Designing a minibinder against LptA

The target is the lipopolysaccharide transport periplasmic protein LptA, from Rhodobacterales.

Target sequence: MSLTRAILTITALGLATPLAAQQEQPFSTFQHNPEQPLEIVSDRLGVSQVAQTAEFIGNVEAQQGRLTLRADRMLVTYDGDNGEIERVQATGNVFLTSGTEAAEGAEADYNVSTGFLTMRGDVLLTQGQNALSSEEMRIDLSTGTGEFTGRVRTVFVPTEQQ

Starting binder sequence: MRIDAFLARQPNATLDADGYLYVSGADSLAFYLDEDGTLWVSPPDDPDADDDRLHFIIDADGDLRVRDADGNTYELLAR

Backbone model:
């Protein structure tokens, strides 16, 4: 029996030094319970039954548990079959913080059913004096793991030696 | 997720010919239903009003509510 094991799926792994691209729960402070209420402040809201959306417009600030999101606009899309939130998209000066870590970018897209949040557009993640920048960041909010792609650069400021 | 369900929960609500929806006791909120069926919620049209943001809550079931200046809440979307 020929074994191609396809290992070619290897490619999937070949690259990468995959462990280098993904840290163990580097975003554990972003991990949260999606069943907590989402509290939102904005200048106005448009609700469309046809599109199954609620769009929050202007100076948006949303909080769920310890996560805070700020943006110029936030679009919540509902699943038409069960009425639950399916997707949350933030655009314009996006800022997400857990209180101890913060991420900024041009847009963010959170798929509630998968738990993945993707941020794009000159992403900057900060924790204390450490910083990481990239074109894209993707976080699994259920596990706190994440990865960065595109022109990844890091700055680490050593803790004082004592 | 129904605008008509919102109207049914607001027995004191009236809709005028221009699409504005008036809810008794909700003077700090402006509701407008446009021709495409989008319900807009905004501050009252008052040139002296501060640039106050509106407060909304979405609970675990996806129910969306808005809070007025007196602390009353109005459910905009329900299962």
């Amino acid at each position: 029996m020929s074994l191609t094991r396809a290992i070619l799926t290897i490619t999937a792994l070949g690259l990468a030094t995959p462990l280098a691209a993904q840290q163990e729960q580097p975003f554990s402070t972003f991990q949260h319970n999606p069943e907590q209420p989402l509290e939102i402040v904005s200048d106005r809201l448009g609700v469309s039954q046809v599109a199954q959306t609620a769009e929050f417009i202007g100076n948006v600030e949303a909080q769920q548990g310890r996560l805070t999101l700020r943006a110029d606009r936030m679009l919540v899309t509902y699943d038409g079959d069960n009425g639950e939130i399916e997707r949350v998209q933030a655009t314009g000066n996006v800022f997400l913080t857990s209180g101890t870590e913060a991420a900024e970018g041009a847009e963010a897209d959170y798929n509630v059913s998968t738990g993945f949040l993707t941020m794009r557009g000159d992403v900057l993640l900060t924790q204390g004096q450490n910083a990481l920048s990239s074109e894209e960041m993707r976080i699994d909010l259920s596990t706190g793991t994440g990865e960065f792609t595109g022109r990844v650069r890091t700055v680490f400021v050593p803790t004082e030696q004592q | 997720m129904r605008i008509d369900a919102f109207l049914a929960r607001q027995p004191n609500a009236t809709l005028d010919a221009d699409g504005y929806l008036y809810v008794s006791g909700a003077d700090s909120l402006a509701f407008y239903l446009d021709e495409d069926g989008t319900l807009w919620v905004s501050p009252p049209d008052d040139p002296d009003a501060d640039d106050d943001r509106l407060h909304f809550i979405i609970d675990a079931d996806g129910d969306l509510r808005v809070r007025d200046a007196d602390g009353n809440t109005y459910e905009l979307l329900a299962r």

Every structure and every effect on binding described here is computed, and none is measured.

1. What happens when the starting binder receives L39M+I58F? The pair is predicted to be deleterious. Originally, binder L39 in strand 4 makes a backbone hydrogen bond with target V47, while I58 in strand 5 makes one with target L38 and nestles among target L38, I40, F56, V76 and I85. A phenyl ring may crowd that hydrophobic patch, but the candidate cannot be placed reliably, and either replacement could be responsible.

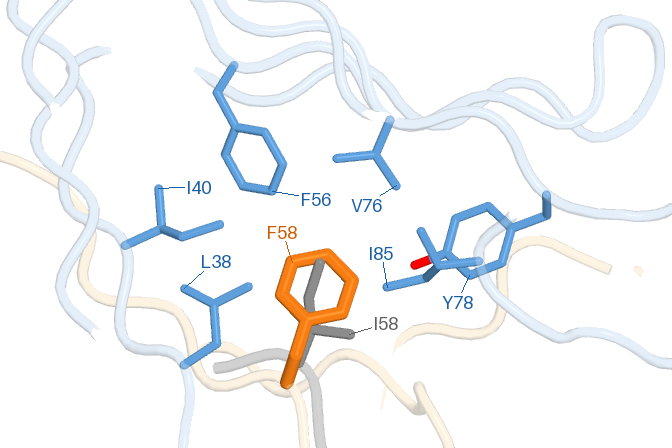
Binder I58F among target L38, I40, F56, V76 and I85, with the old side chain gray, the new one orange and target residues blue. In every panel, a dashed line is a polar contact in that particular model; the text counts only contacts that most of the models share.

2. How does G62S+L64V, in strand 6, fare? It scores below the starting design. The backbone of binder G62 originally hydrogen-bonds to target Y78, and binder L64 rests against target L45 and F56. Serine restricts the backbone more than glycine, and valine has less reach than leucine. Either could matter, but the new contacts are uncertain.

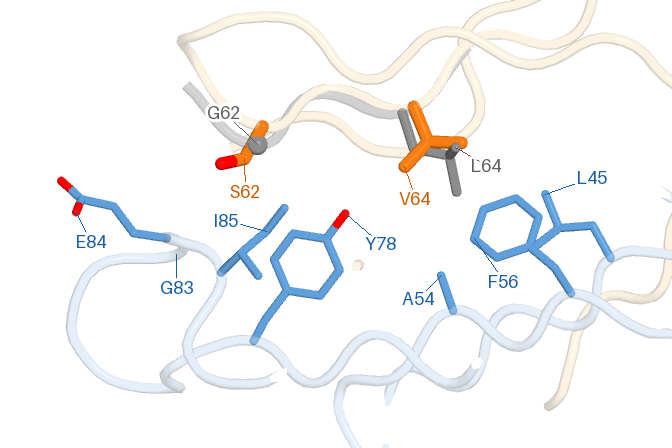
Binder G62S+L64V near target L45, F56 and Y78.

3. What does I58V do by itself? The result is a predicted loss, again without a trustworthy bound structure. Valine keeps isoleucine's branching but is a carbon shorter, so it may underfill the patch around target L38, I40 and V76. Because the replacement stands alone, it shows that the prediction is sensitive to this side chain.

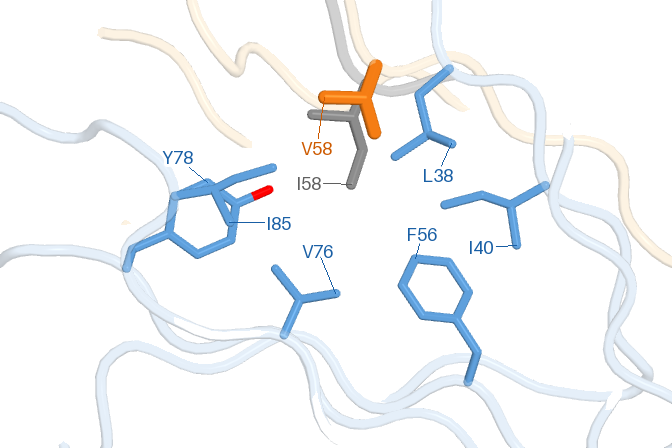
Binder I58V beside target L38, I40, F56, V76 and I85.

4. Where does L54Y+F56M land? It falls below the starting design. Binder L54, in the loop before strand 5, originally bonds backbone to backbone with target S42. Binder F56 does likewise with target I40 and lays its ring against target I40, L45 and F56. Flexible methionine may fill that space less well, though the pose is too uncertain to tell, and the tyrosine could also contribute.

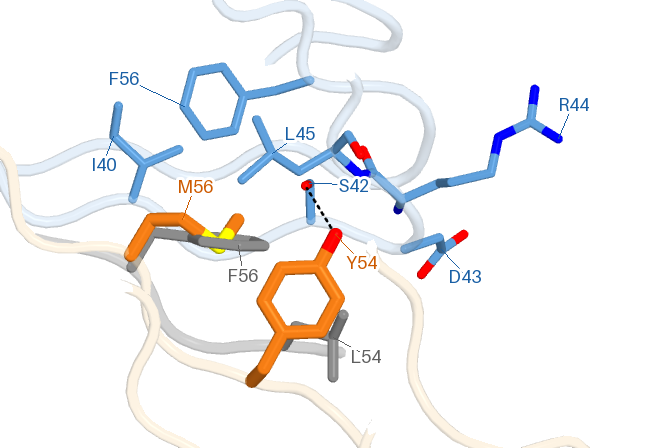
Binder L54Y+F56M near target I40, S42, L45 and F56.

5. What about L54D+L64E? This candidate scores far below the starting design and has no dependable pose. Both leucines become acidic. At binder position 64, that would put a charge against hydrophobic target L45 and F56, where giving up water is costly. This is a plausible cause, but the aspartate's share is unknown.

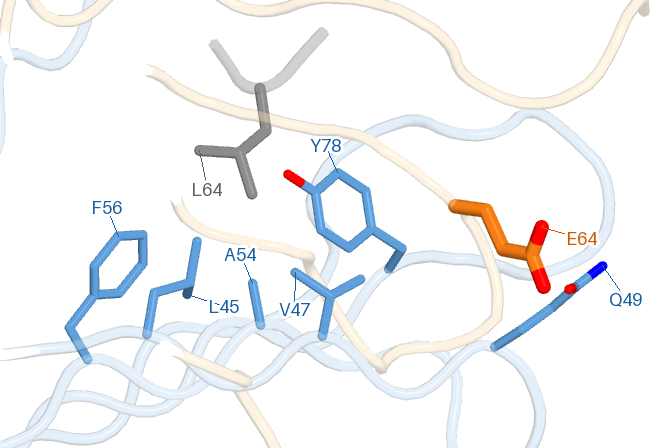
Binder L64E near target L45, V47 and F56, with the candidate laid onto the earlier design's pose.

6. How does the binder respond to L39I+F56R? The predicted loss is large. Isoleucine is a conservative replacement for binder L39, whose link to target V47 runs through the backbone. Arginine instead brings a charge to where the binder's ring met target I40, L45 and F56. That makes it the likelier cause, although the new arrangement is unresolved and neither replacement is tested alone.

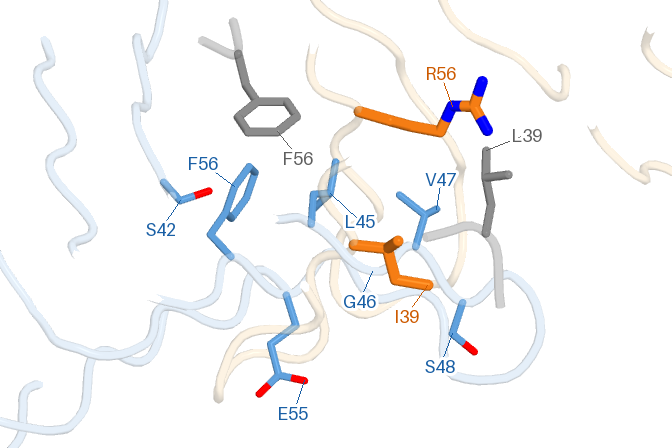
Binder L39I+F56R near target L45, V47 and F56, with the candidate laid onto the earlier design's pose.

7. What comes of L54P alone? It is predicted to be beneficial and becomes the best design so far. Proline has no backbone NH, and the hydrogen bond to target S42 disappears, leaving only glancing contact with target I40 through D43. Binder V41 also loses its packing against target L45. However, neighboring binder R53 gains a salt bridge to target D43 and a hydrogen bond to the backbone of target G58. Proline may shape the loop so that the arginine is better placed.

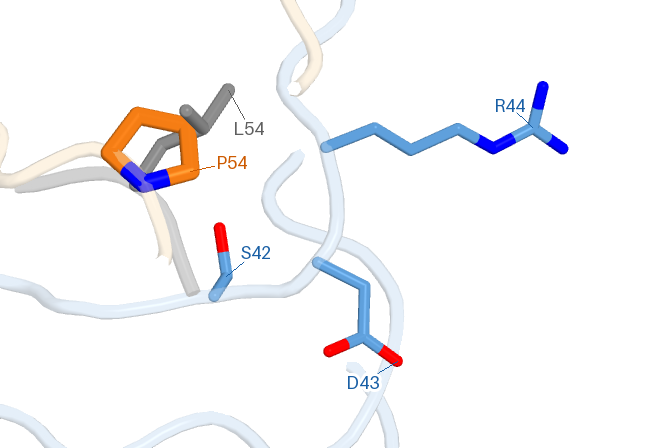
Binder L54P beside target S42, D43 and R44.

8. With L54P carried forward, what does L64W do? It scores below the best design so far. Leucine touches target L45, whereas tryptophan reaches target A54, V76 and Y78 and hydrogen-bonds to the backbone of target G83. Meanwhile binder I58 loses target I40, and binder R53 loses target G58 and N59, although binder I57 picks up target E39. The bulky ring seems to win its contacts by shifting the rest of the interface.

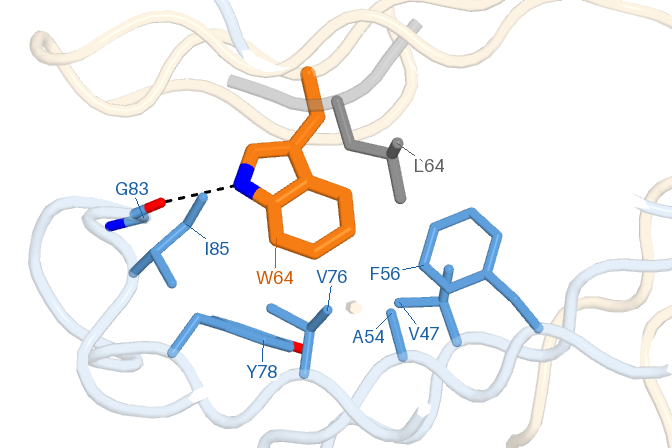
Binder L64W among target A54, V76, Y78 and G83.

9. How does L39Q+S42A, in strand 4, compare? It is predicted to be strongly deleterious. Binder Q39 keeps the backbone bond to target V47, while A42 only grazes target D43 and R44, where serine sat against R44. These modest changes do not explain so large a loss. Glutamine might disturb the binder's own fold, but that is conjecture.

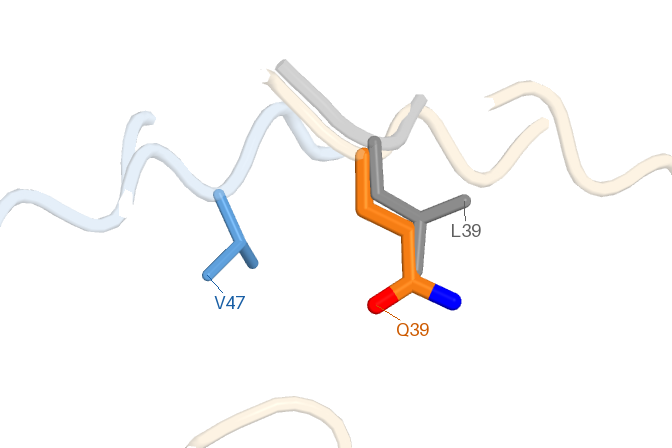
Binder L39Q beside target V47.

10. What follows from F56N+I58W? The candidate scores far below the best design so far. Binder N56 keeps the backbone bond to target I40, but its small polar side chain meets only target F56, giving up I40 and L45. Binder W58 retains target L38 and I85 but loses the backbone bond and its contacts with target I40, F56 and V76. Binder R53 also parts from target D43, G58 and N59. Together, the replacements appear to spoil both hydrophobic packing and strand pairing.

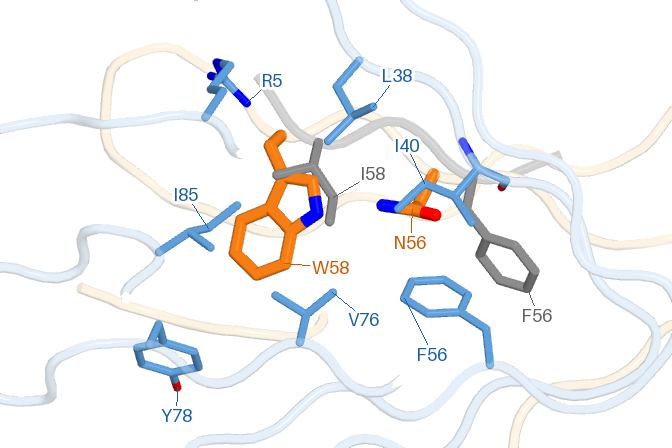
Binder F56N+I58W near target L38, I40, F56, V76 and I85.

11. What is the effect of R2I+E75V? The pair brings a predicted gain, and both replacements are kept. Binder R2, in helix 1, has no lasting target contact, whereas I2 leans on target V47 and hydrogen-bonds through its backbone to target Q49. Binder position 75, in strand 7, makes no stable contact before or after. A hydrophobic partner for V47 is the visible explanation, though the valine may help indirectly.

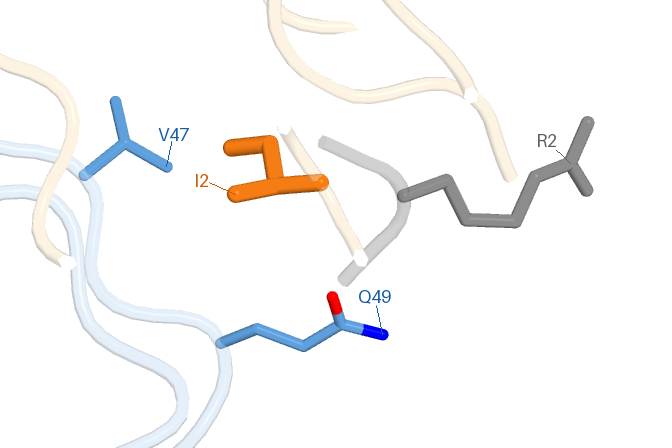
Binder R2I beside target V47 and Q49.

12. What happens with P54L+L64A? A large predicted loss results. Restoring binder L54 recovers the backbone bond to target S42 and adds contact with target R44 and L45, while binder H55 and R67 engage target E39. Yet binder R53 loses its salt bridge to target D43, binder S42 leaves target R44, and binder A64 gives up target L45, merely brushing Y78. The lost loop arrangement and the shortened side chain probably both count.

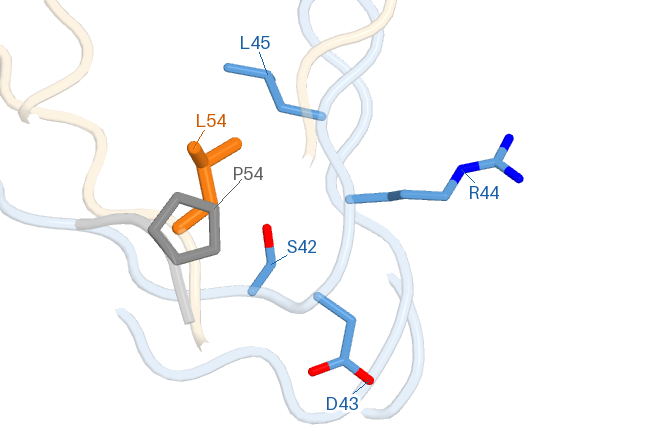
Binder P54L beside target S42, D43, R44 and L45.

13. And L39M+P54K? This combination is predicted to be deleterious. Binder M39 preserves the backbone bond to target V47. Binder K54 does more than the lightly touching proline, lying along target E39 and I40 and hydrogen-bonding to target Q63. But the salt bridge from binder R53 to target D43 disappears again, which fits the idea that proline supports it. The methionine's contribution cannot be separated.

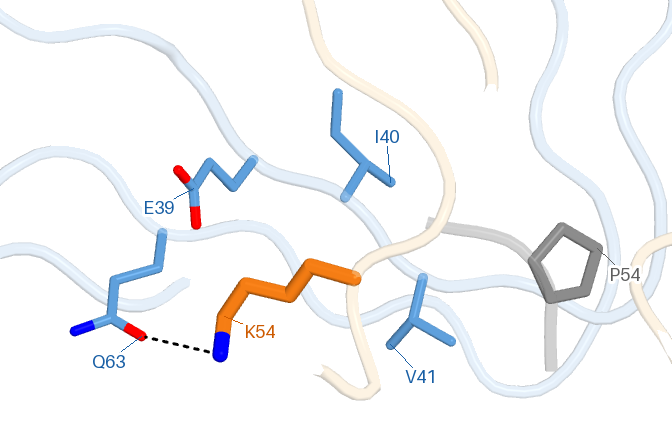
Binder P54K near target E39, I40, V41 and Q63, with the old binder laid onto the new pose.

14. How does G37D+A69D turn out? It scores above the best design so far and takes its place. Binder D37, in strand 4, only skims target V47 and S48, much as glycine skimmed V47, and loop position 69 still has no stable target contact. Elsewhere, binder L64, L76 and L77 all gain contact with target V47. The effect looks indirect, and the contacts do not reveal how either aspartate would produce it.

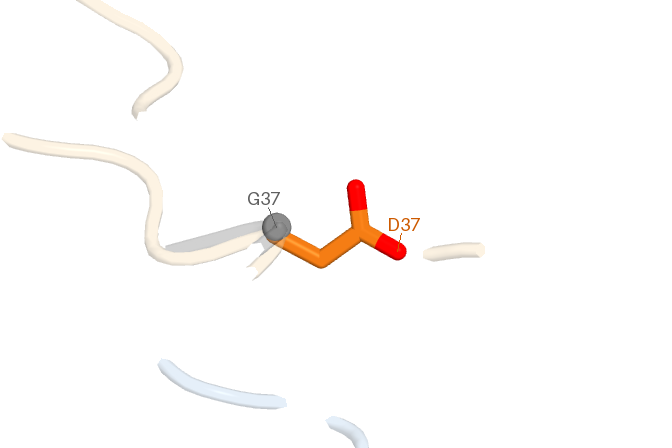
Binder G37D, with no target residue close enough to be drawn.

15. What does I2F+L64V bring? It brings a predicted loss. Binder F2 keeps the backbone hydrogen bond to target Q49 and spreads over target V47, S48 and Q49, and binder F56 gains target R44. However, binder V64 only grazes target L45, A54 and Y78, where leucine sat firmly against L45 and V47, and binder I58 loses target I85. Valine's short reach is a reasonable suspect, although the phenylalanine is not tested separately.

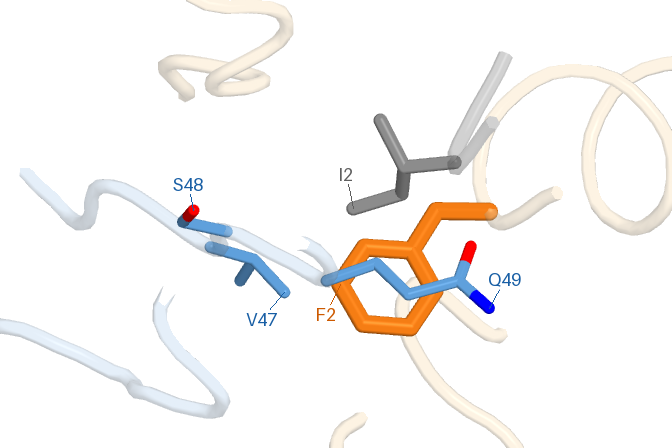
Binder I2F beside target V47, S48 and Q49.

16. Where does S24K+H55R stand? It is predicted to be neutral and is not adopted. Binder loop position 24 has no persistent target contact with either side chain. Binder H55 rests on target V41, whereas arginine only brushes target I40 and V41, and binder R79 gains a hydrogen bond to the backbone of target G83. These small differences may cancel or simply matter little.

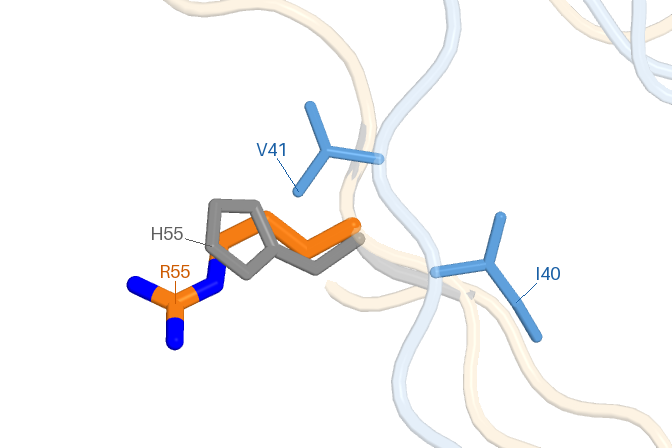
Binder H55R beside target I40 and V41.

The best design overall is candidate 14, carrying R2I+G37D+L54P+A69D+E75V. It scores far above the starting design, and its interface is predicted with confidence.

Final binder sequence: MIIDAFLARQPNATLDADGYLYVSGADSLAFYLDEDDTLWVSPPDDPDADDDRPHFIIDADGDLRVRDDDGNTYVLLAR

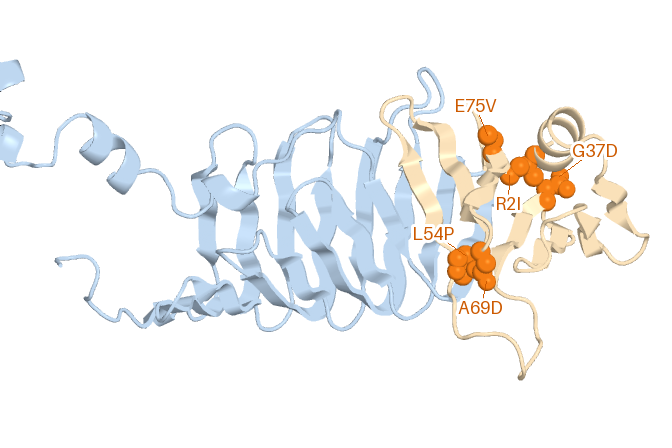
The whole final complex, with the target pale blue, the binder pale orange and side chains that differ from the start shown as orange spheres.

What, then, does this target want? The predictions favor a binder that pairs with its exposed strand backbone: binder L39 and V41 with target V47 and L45, and binder F56 and I58 with target I40 and L38. Around those bonds, they favor hydrophobic side chains of the right size. Binder F56 covers target I40, L45 and F56, binder I58 fits among target L38, I40, V76 and I85, and binder L64 spans target L45 and V47. Binder I2, L76 and L77 also gather around target V47, while binder W40 lies across target R44, L45, G46 and I57. At the polar edge, the predictions favor binder P54 beside R53, whose positive charge pairs with target D43.

They disfavor shrinking binder I58 or enlarging L64, each predicted to be deleterious alone. Candidates with polar or charged residues at binder position 56 or 64 all score far lower, and those replacing L39 or the proline also lose, though always alongside another replacement. New contacts at one position are a poor guide when they come at the cost of the strand pairing, hydrophobic fit or salt bridge elsewhere.